# Refining a minibinder against a Chryseobacterium DUF4279 protein

Target, a DUF4279 domain-containing protein from Chryseobacterium: MTEYILKIEASKQFFPQITSVLGIEPSKTDYAWELSIKENDEVFTKAIPYFISLIEHKRSELEKIGITGGSVSVWLYKVYIGQCNMEFSPAEMKLLSDHDITLCVSCWEDVKDDQVEKNR

Starting minibinder, 75 residues: MKKKFSKKDKFRVLVFNEKGEPVDVIDADQKELKKLLKSGKELLIVVLNAKGIKVYGMYFVSNKEAAKKIEERLE

Here is the predicted structure of the unmutated complex.
């Protein structure tokens, strides 16, 4: 399972303004403004280019409400079995670098189904 | 068995070149998306509600089979 999150750290009072500036509703606002995209079983996604497309012409407007470069990050959460292989293309790395956005990766191994069967 | 997209759904479509670089961003309805699916280009399709402000899903189209699967969900 793979989940991508555009995370914008700000005081909660600014979340409606972030939504207005980006033109997109967040998925979660418990601690930060977060837009979550989950990979489904049938479709691979490229969330990084999408997130950049939301931000790239809005930095000036975000700065006017106190959102600066360090407040915006992209998170990749990956749950894997056996081996965790990830690829970040030069194009995706360039997009992140050009827009001064940190990519944060968190991954962990899941429990195999055959371990559950042995407890029968 | 896959649920069709609503006629009112909106789409943000990112178009990629052969190097994997995004070269266009298109806000589309179903008719416009259908034309894009026939272009043979690699697409990232973000499915949005009727107002274009809520993400329902995201699909990457890298070949004709994937494009056909998305096209089958259009009304």
């Amino acid at each position: 399972m793979t989940e991508y999150i555009l995370k914008i750290e700000a005081s909660k009072q600014f979340f409606p303004q972030i939504t207005s500036v980006l033109g997109i509703e967040p998925s979660k606002t418990d601690y930060a403004w977060e837009l979550s995209i989950k990979e489904n079983d049938e479709v691979f996604t490229k969330a990084i280019p999408y997130f950049i497309s939301l931000i790239e012409h809005k930095r000036s407007e975000l700065e006017k409400i106190g959102i600066t470069g360090g407040s915006v990050s992209v998170w990749l959460y990956k749950v894997y079995i056996g081996q965790c292989n990830m690829e970040f293309s030069p194009a995706e790395m360039k997009l992140l670098s050009d827009h001064d956005i940190t990519l944060c990766v968190s991954c962990w191994e899941d429990v195999k189904d055959d371990q559950v069967e042995k407890n029968r | 068995m896959k649920k069709k997209f609503s006629k009112k759904d909106k789409f943000r479509v990112l178009v990629f070149n052969e190097k994997g670089e995004p070269v266009d961003v298109i806000d589309a309805d179903q008719k416009e998306l259908k034309k894009l699916l026939k272009s043979g280009k690699e697409l990232l399709i973000v499915v949005l509600n009727a107002k274009g402000i809520k993400v329902y899903g995201m699909y990457f189209v890298s070949n004709k089979e994937a494009a056909k699967k998305i096209e089958e969900r259009l009304e």

The site centred on target K46 and the helical residues P49 and Y50, which the binder's strands covered with largely hydrophobic side chains. Around this patch, the binder made backbone hydrogen bonds to target E25 and F44 and a salt bridge to target E42.

All structures and binding outcomes here were computed, not measured. Each trial altered the best design so far, the incumbent. Residues belong to the binder unless marked as the target's.

## 1. L14Q+F16I

In the first strand, L14 rested on target P49, and F16 on target K46 and P49. The mutant was predicted to bind far less avidly than the starting design, which remained the incumbent. Q14 hydrogen-bonded to the backbone of target P49 and Y50, but I16 made no lasting contact. The polar bonds probably could not repay the lost hydrophobic packing.

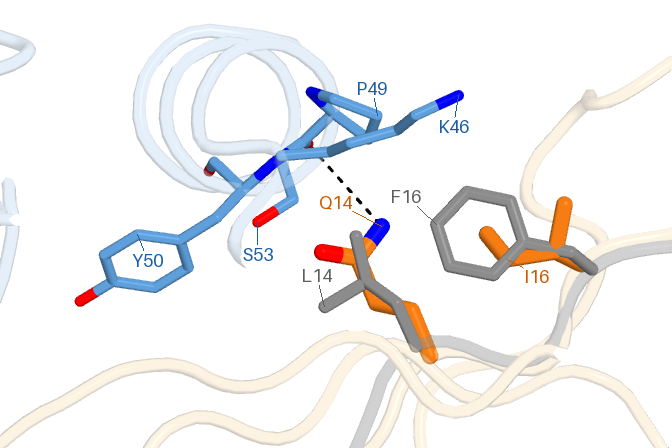
L14Q+F16I near target K46, P49 and Y50, with old side chains gray, new ones orange and target residues blue. In every panel, a dashed line is a polar contact in that particular model; the text counts only contacts that most of the models share.

## 2. G20D+I53N+K69A

Loop residue G20 grazed target K46 and A91, I53 lay against target E25 and bonded to its backbone, and helical K69 had no steady contact. The replacements improved predicted binding, and all three were carried forward. D20 formed a salt bridge with target K46 and a hydrogen bond to target S89, while N53 kept the old contacts and A69 made none. Pairing a carboxylate with the lysine plausibly helped, although G20D was never tested alone.

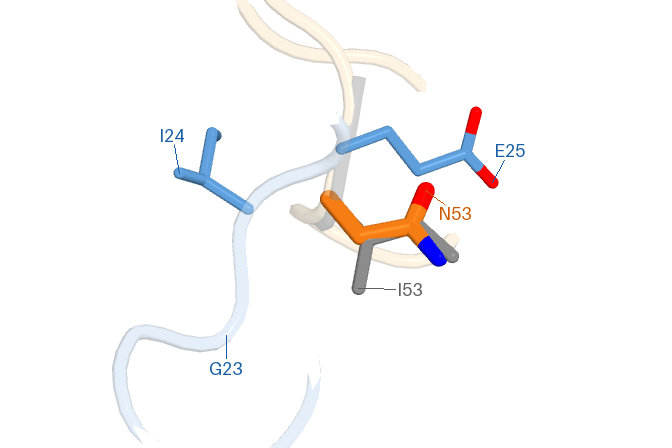
I53N beside target G23, I24 and E25.

## 3. V46N+M58I

V46 and M58, in the third and fourth strands, both touched target Y50, and M58 also reached target I37 and A47. The modelled interface was far worse than the incumbent's. The variant could not be placed reliably, perhaps because a polar amide and a shorter, branched side chain fitted this hydrophobic patch poorly.

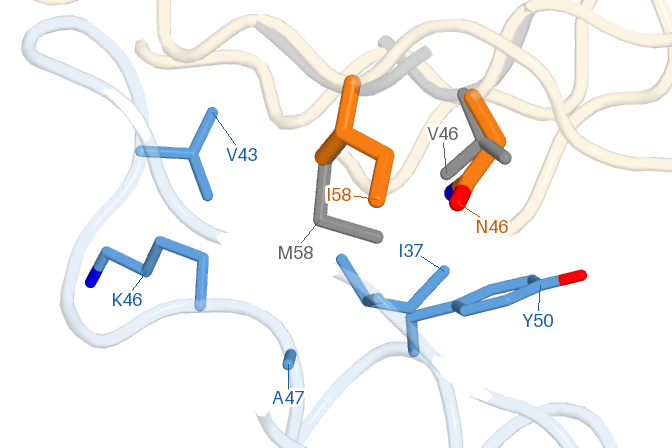
V46N+M58I laid onto the earlier pose, near target I37, A47 and Y50.

## 4. K2H+G52L

K2 formed the salt bridge with target E42, and loop residue G52 brushed target G23 and I24. This mutant was expected to bind less avidly than the incumbent. H2 lost the bridge, L52 gained no real packing, and R12 slipped off target Y50. Histidine, shorter and mostly uncharged, was probably a poor substitute for lysine.

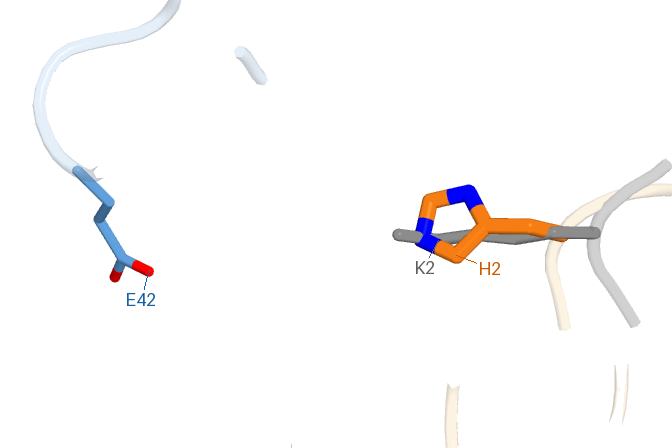
K2H beside target E42.

## 5. P22D+L44Q+K54R

Loop residue P22 met target L95, L44 in the third strand lay on target K46, and loop residue K54 skimmed target I24. Together the replacements greatly weakened predicted binding. No dependable pose emerged. A charge facing the target's leucine may have been costly, but the three effects could not be separated.

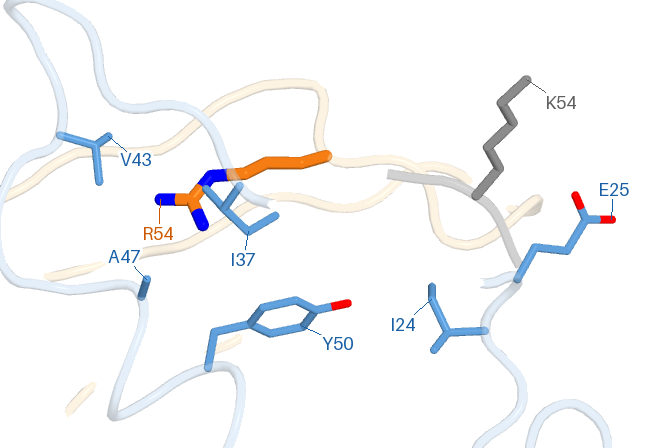
K54R laid onto the earlier pose, with target I24, E25, I37 and Y50.

## 6. L14D+L44E

In the incumbent, L14 touched target P49 and S53, and L44 touched target K46. The computed interface was much poorer with the pair replaced, and its geometry was uncertain. Stripping water from two carboxylates probably cost more than any attraction to the target's lysine could return.

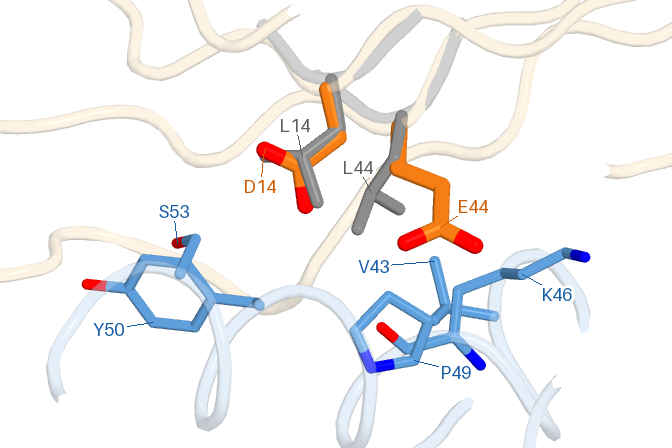
L14D+L44E laid onto the earlier pose, near target K46, P49 and S53.

## 7. R12M+N53Y

R12, in the first strand, leaned on target Y50 and hydrogen-bonded to target S53, while N53 held target E25. The mutant was predicted to bind far less tightly than the incumbent. Y53 kept its predecessor's contacts, but M12 retained only the packing. Elsewhere, V55 lost target I37 and M58 lost target A47, suggesting a loosened fit beyond the missing hydrogen bond.

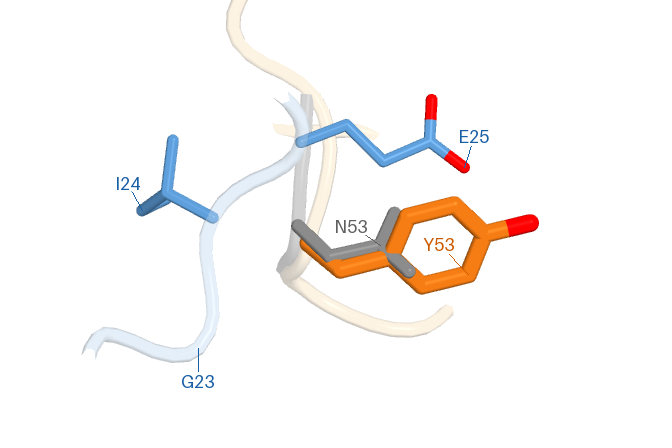
N53Y beside target G23, I24 and E25.

## 8. L44N+N53T+F60K

L44 and fourth-strand F60 both pressed against target K46, and N53 paired with target E25. The combination sharply weakened modelled binding and left no trustworthy pose. Exchanging an aromatic ring for a positive charge beside the target's lysine was one plausible cause.

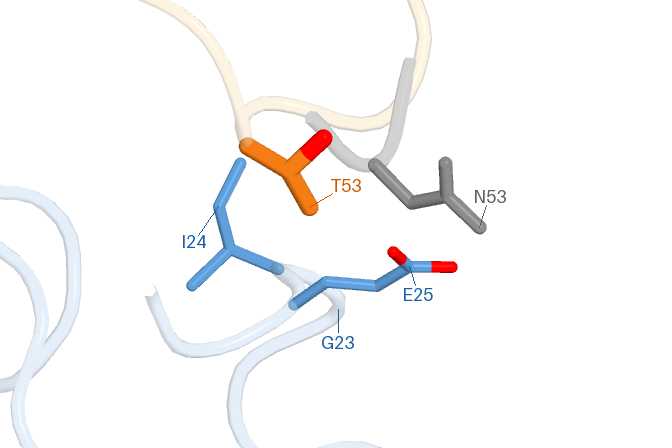
N53T laid onto the earlier pose, beside target G23, I24 and E25.

## 9. L48M+M58Y+F60D

Third-strand L48 lightly touched target I24 and Y50, M58 spanned target I37, A47 and Y50, and F60 covered target K46. The predicted interface fell far short of the incumbent's, with no clear docking position. A rigid tyrosine may not have fitted where methionine did, and aspartate could offer little of phenylalanine's nonpolar surface.

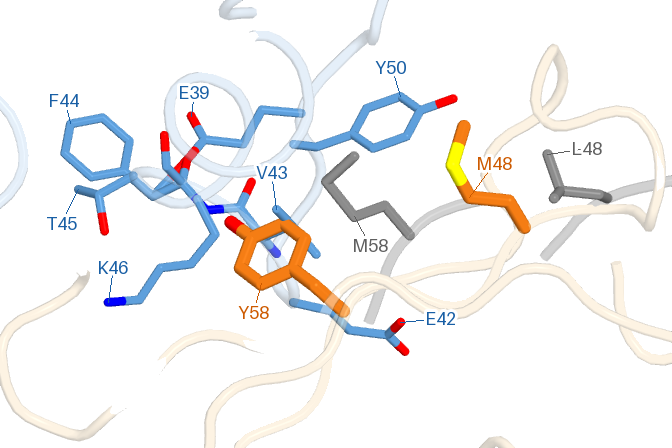
L48M+M58Y laid onto the earlier pose, with target V43, T45, K46 and Y50.

## 10. F16V+L48D+V55F

F16 lay over target K46 and P49, L48 grazed target I24 and Y50, and loop residue V55 nestled among target I24, I37 and Y50. The mutant was expected to bind much less avidly than the incumbent. Its placement was unresolved, so lost reach at 16, a buried charge at 48 and crowding at 55 were only possible explanations.

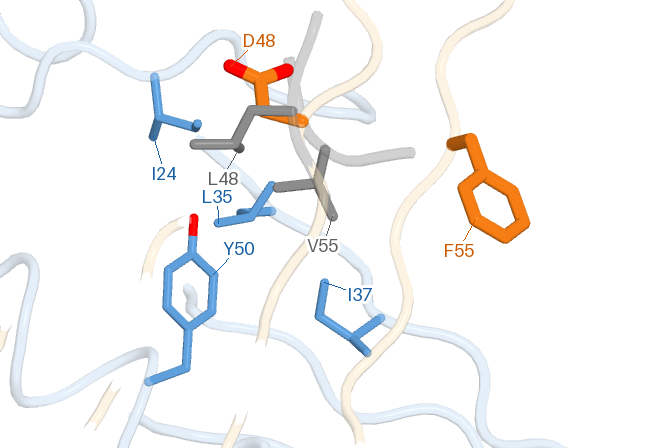
L48D+V55F laid onto the earlier pose, near target I24, L35, I37 and Y50.

## 11. L14M+F16N+L44F

Between them, L14, F16 and L44 covered target K46, P49 and S53. Replacing all three severely weakened predicted binding, and no convincing complex formed. As in trial 1, removing the F16 ring may have hurt, although its neighbours changed too.

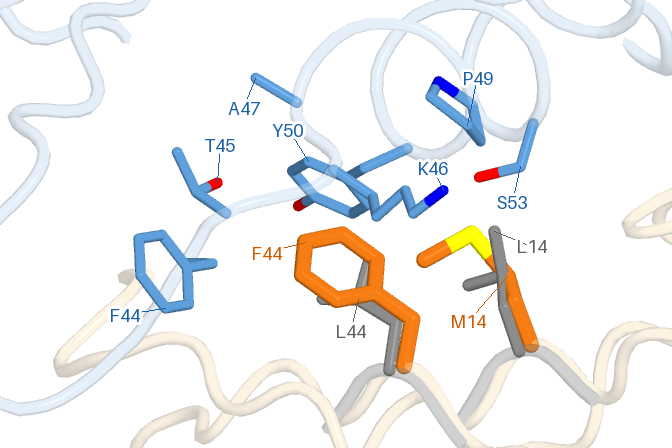
L14M+L44F near target K46, P49, Y50 and S53.

## 12. L48S+N53Y

L48 sat at the fringe of target I24 and Y50, and N53 shared a backbone hydrogen bond with target E25. The computed interface was far inferior to the incumbent's. S48 made no steady contact, and Y53 spread over target G23, I24 and E25 without the backbone bond. The extra packing apparently could not make up for that bond and the missing leucine.

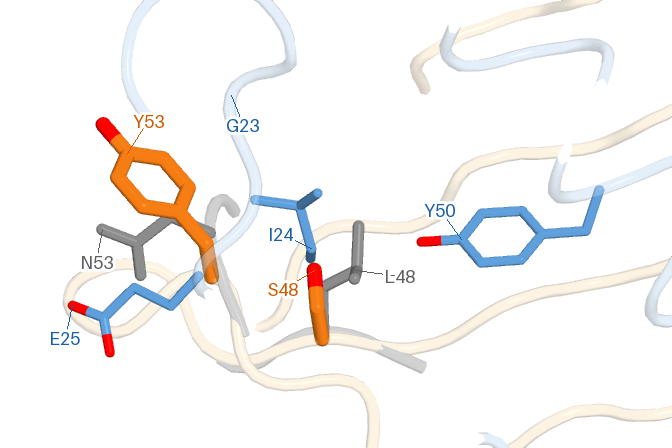
L48S+N53Y near target G23, I24, E25 and Y50.

## 13. E21W+Y59L+F60K

Loop residue E21 just reached target A91, while Y59 and F60 rested on target E42 and K46, respectively. The mutant was predicted to bind far more weakly than the incumbent and had no reliable pose. Losing two aromatic rings from the fourth strand, and again setting lysine against lysine, could have been responsible.

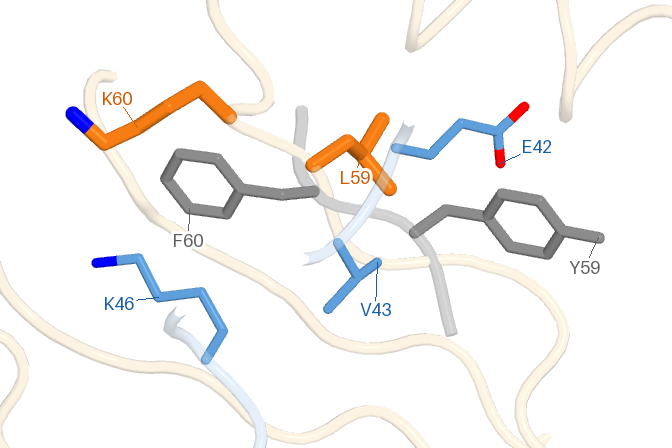
Y59L+F60K laid onto the earlier pose, near target E42, V43 and K46.

## 14. L14A+L44V+V46R

L14 contacted target P49 and S53, L44 met target K46, and V46 met target Y50. These replacements greatly reduced predicted binding and left the binder's position in doubt. Two smaller side chains probably left gaps, while arginine brought bulk and charge to the hydrophobic centre.

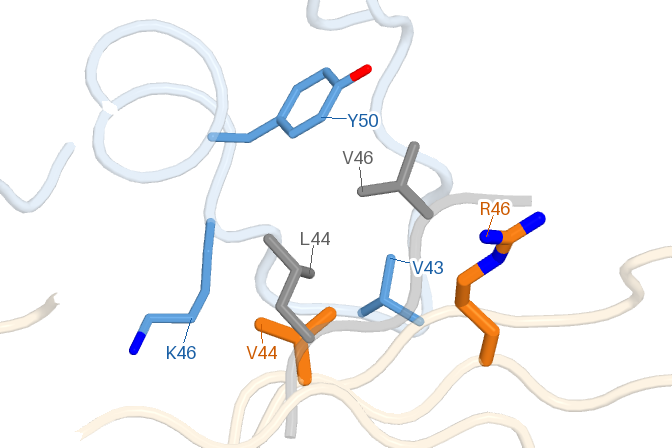
L44V+V46R near target V43, K46 and Y50.

## 15. I26L+E75R

Neither I26, in the second strand, nor the C-terminal E75 touched the target consistently. The modelled interface was far worse than the incumbent's, and no pose could be trusted. The contacts did not explain this result.

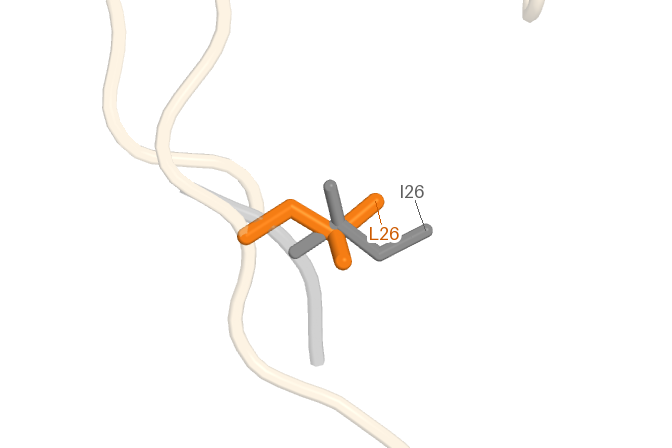
I26L laid onto the earlier pose, with no target residue close enough to draw.

## 16. D27E+L44N

D27, in the second strand, had no steady target contact, and L44 lay against target K46. The mutant was predicted to bind more avidly than the incumbent, and both replacements were kept.

N44 preserved the packing and added a hydrogen bond to the backbone of target K46, while E27 made no lasting contact. F60 settled against target T45 and regained the backbone bond to target F44 seen in the starting design, although V55 lost target I37. The new bonds probably drove the gain, but D27E may have contributed. The result also suggested that the loss in trial 8 arose from the replacements accompanying L44N there.

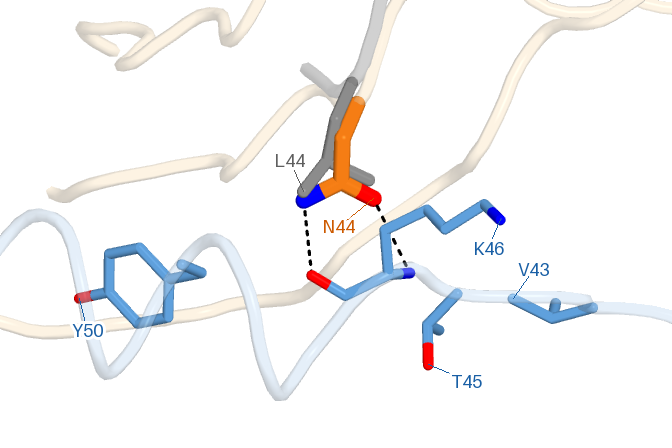
L44N near target V43, T45, K46 and Y50.

## The final design and the target's preferences

The best design came from trial 16 and carried G20D+D27E+L44N+I53N+K69A. It was predicted to bind far better than the start, with a confidently modelled interface.

Final sequence: MKKKFSKKDKFRVLVFNEKDEPVDVIEADQKELKKLLKSGKELNIVVLNAKGNKVYGMYFVSNKEAAKAIEERLE

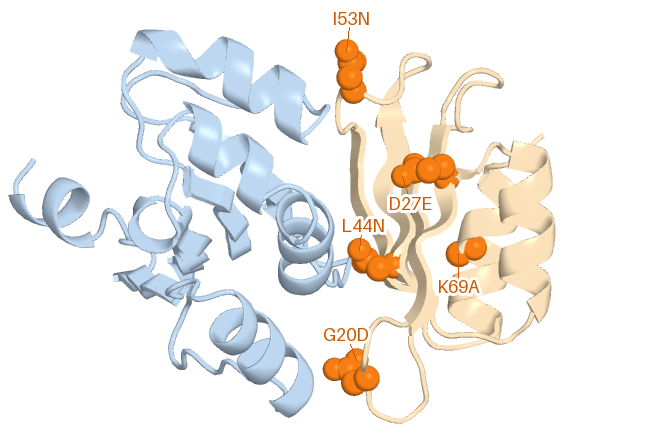
The final complex, with the target pale blue, the binder pale orange and side chains that differ from the start as orange spheres.

The predictions favored a hydrophobic face over target K46, P49 and Y50: aromatic rings at binder positions 16 and 60, leucine at 14, compact valines at 46 and 55, and flexible methionine at 58. P22 and Y59 extended the packing to target L95 and V43.

They also favored polar groups with definite partners: K2 with target E42, R12 with target S53, D20 with target K46 and S89, and N44 with the backbone of target K46. Backbone bonds from positions 53 and 60 held target E25 and F44.

Because replacements always came in groups, the warnings apply to combinations. The predictions disfavored those that put charge on the hydrophobic face, removed the rings at 16 or 60, replaced K2 or L48, or placed tyrosine at 53. They favored preserving the nonpolar cover while adding well-matched polar contacts around target K46.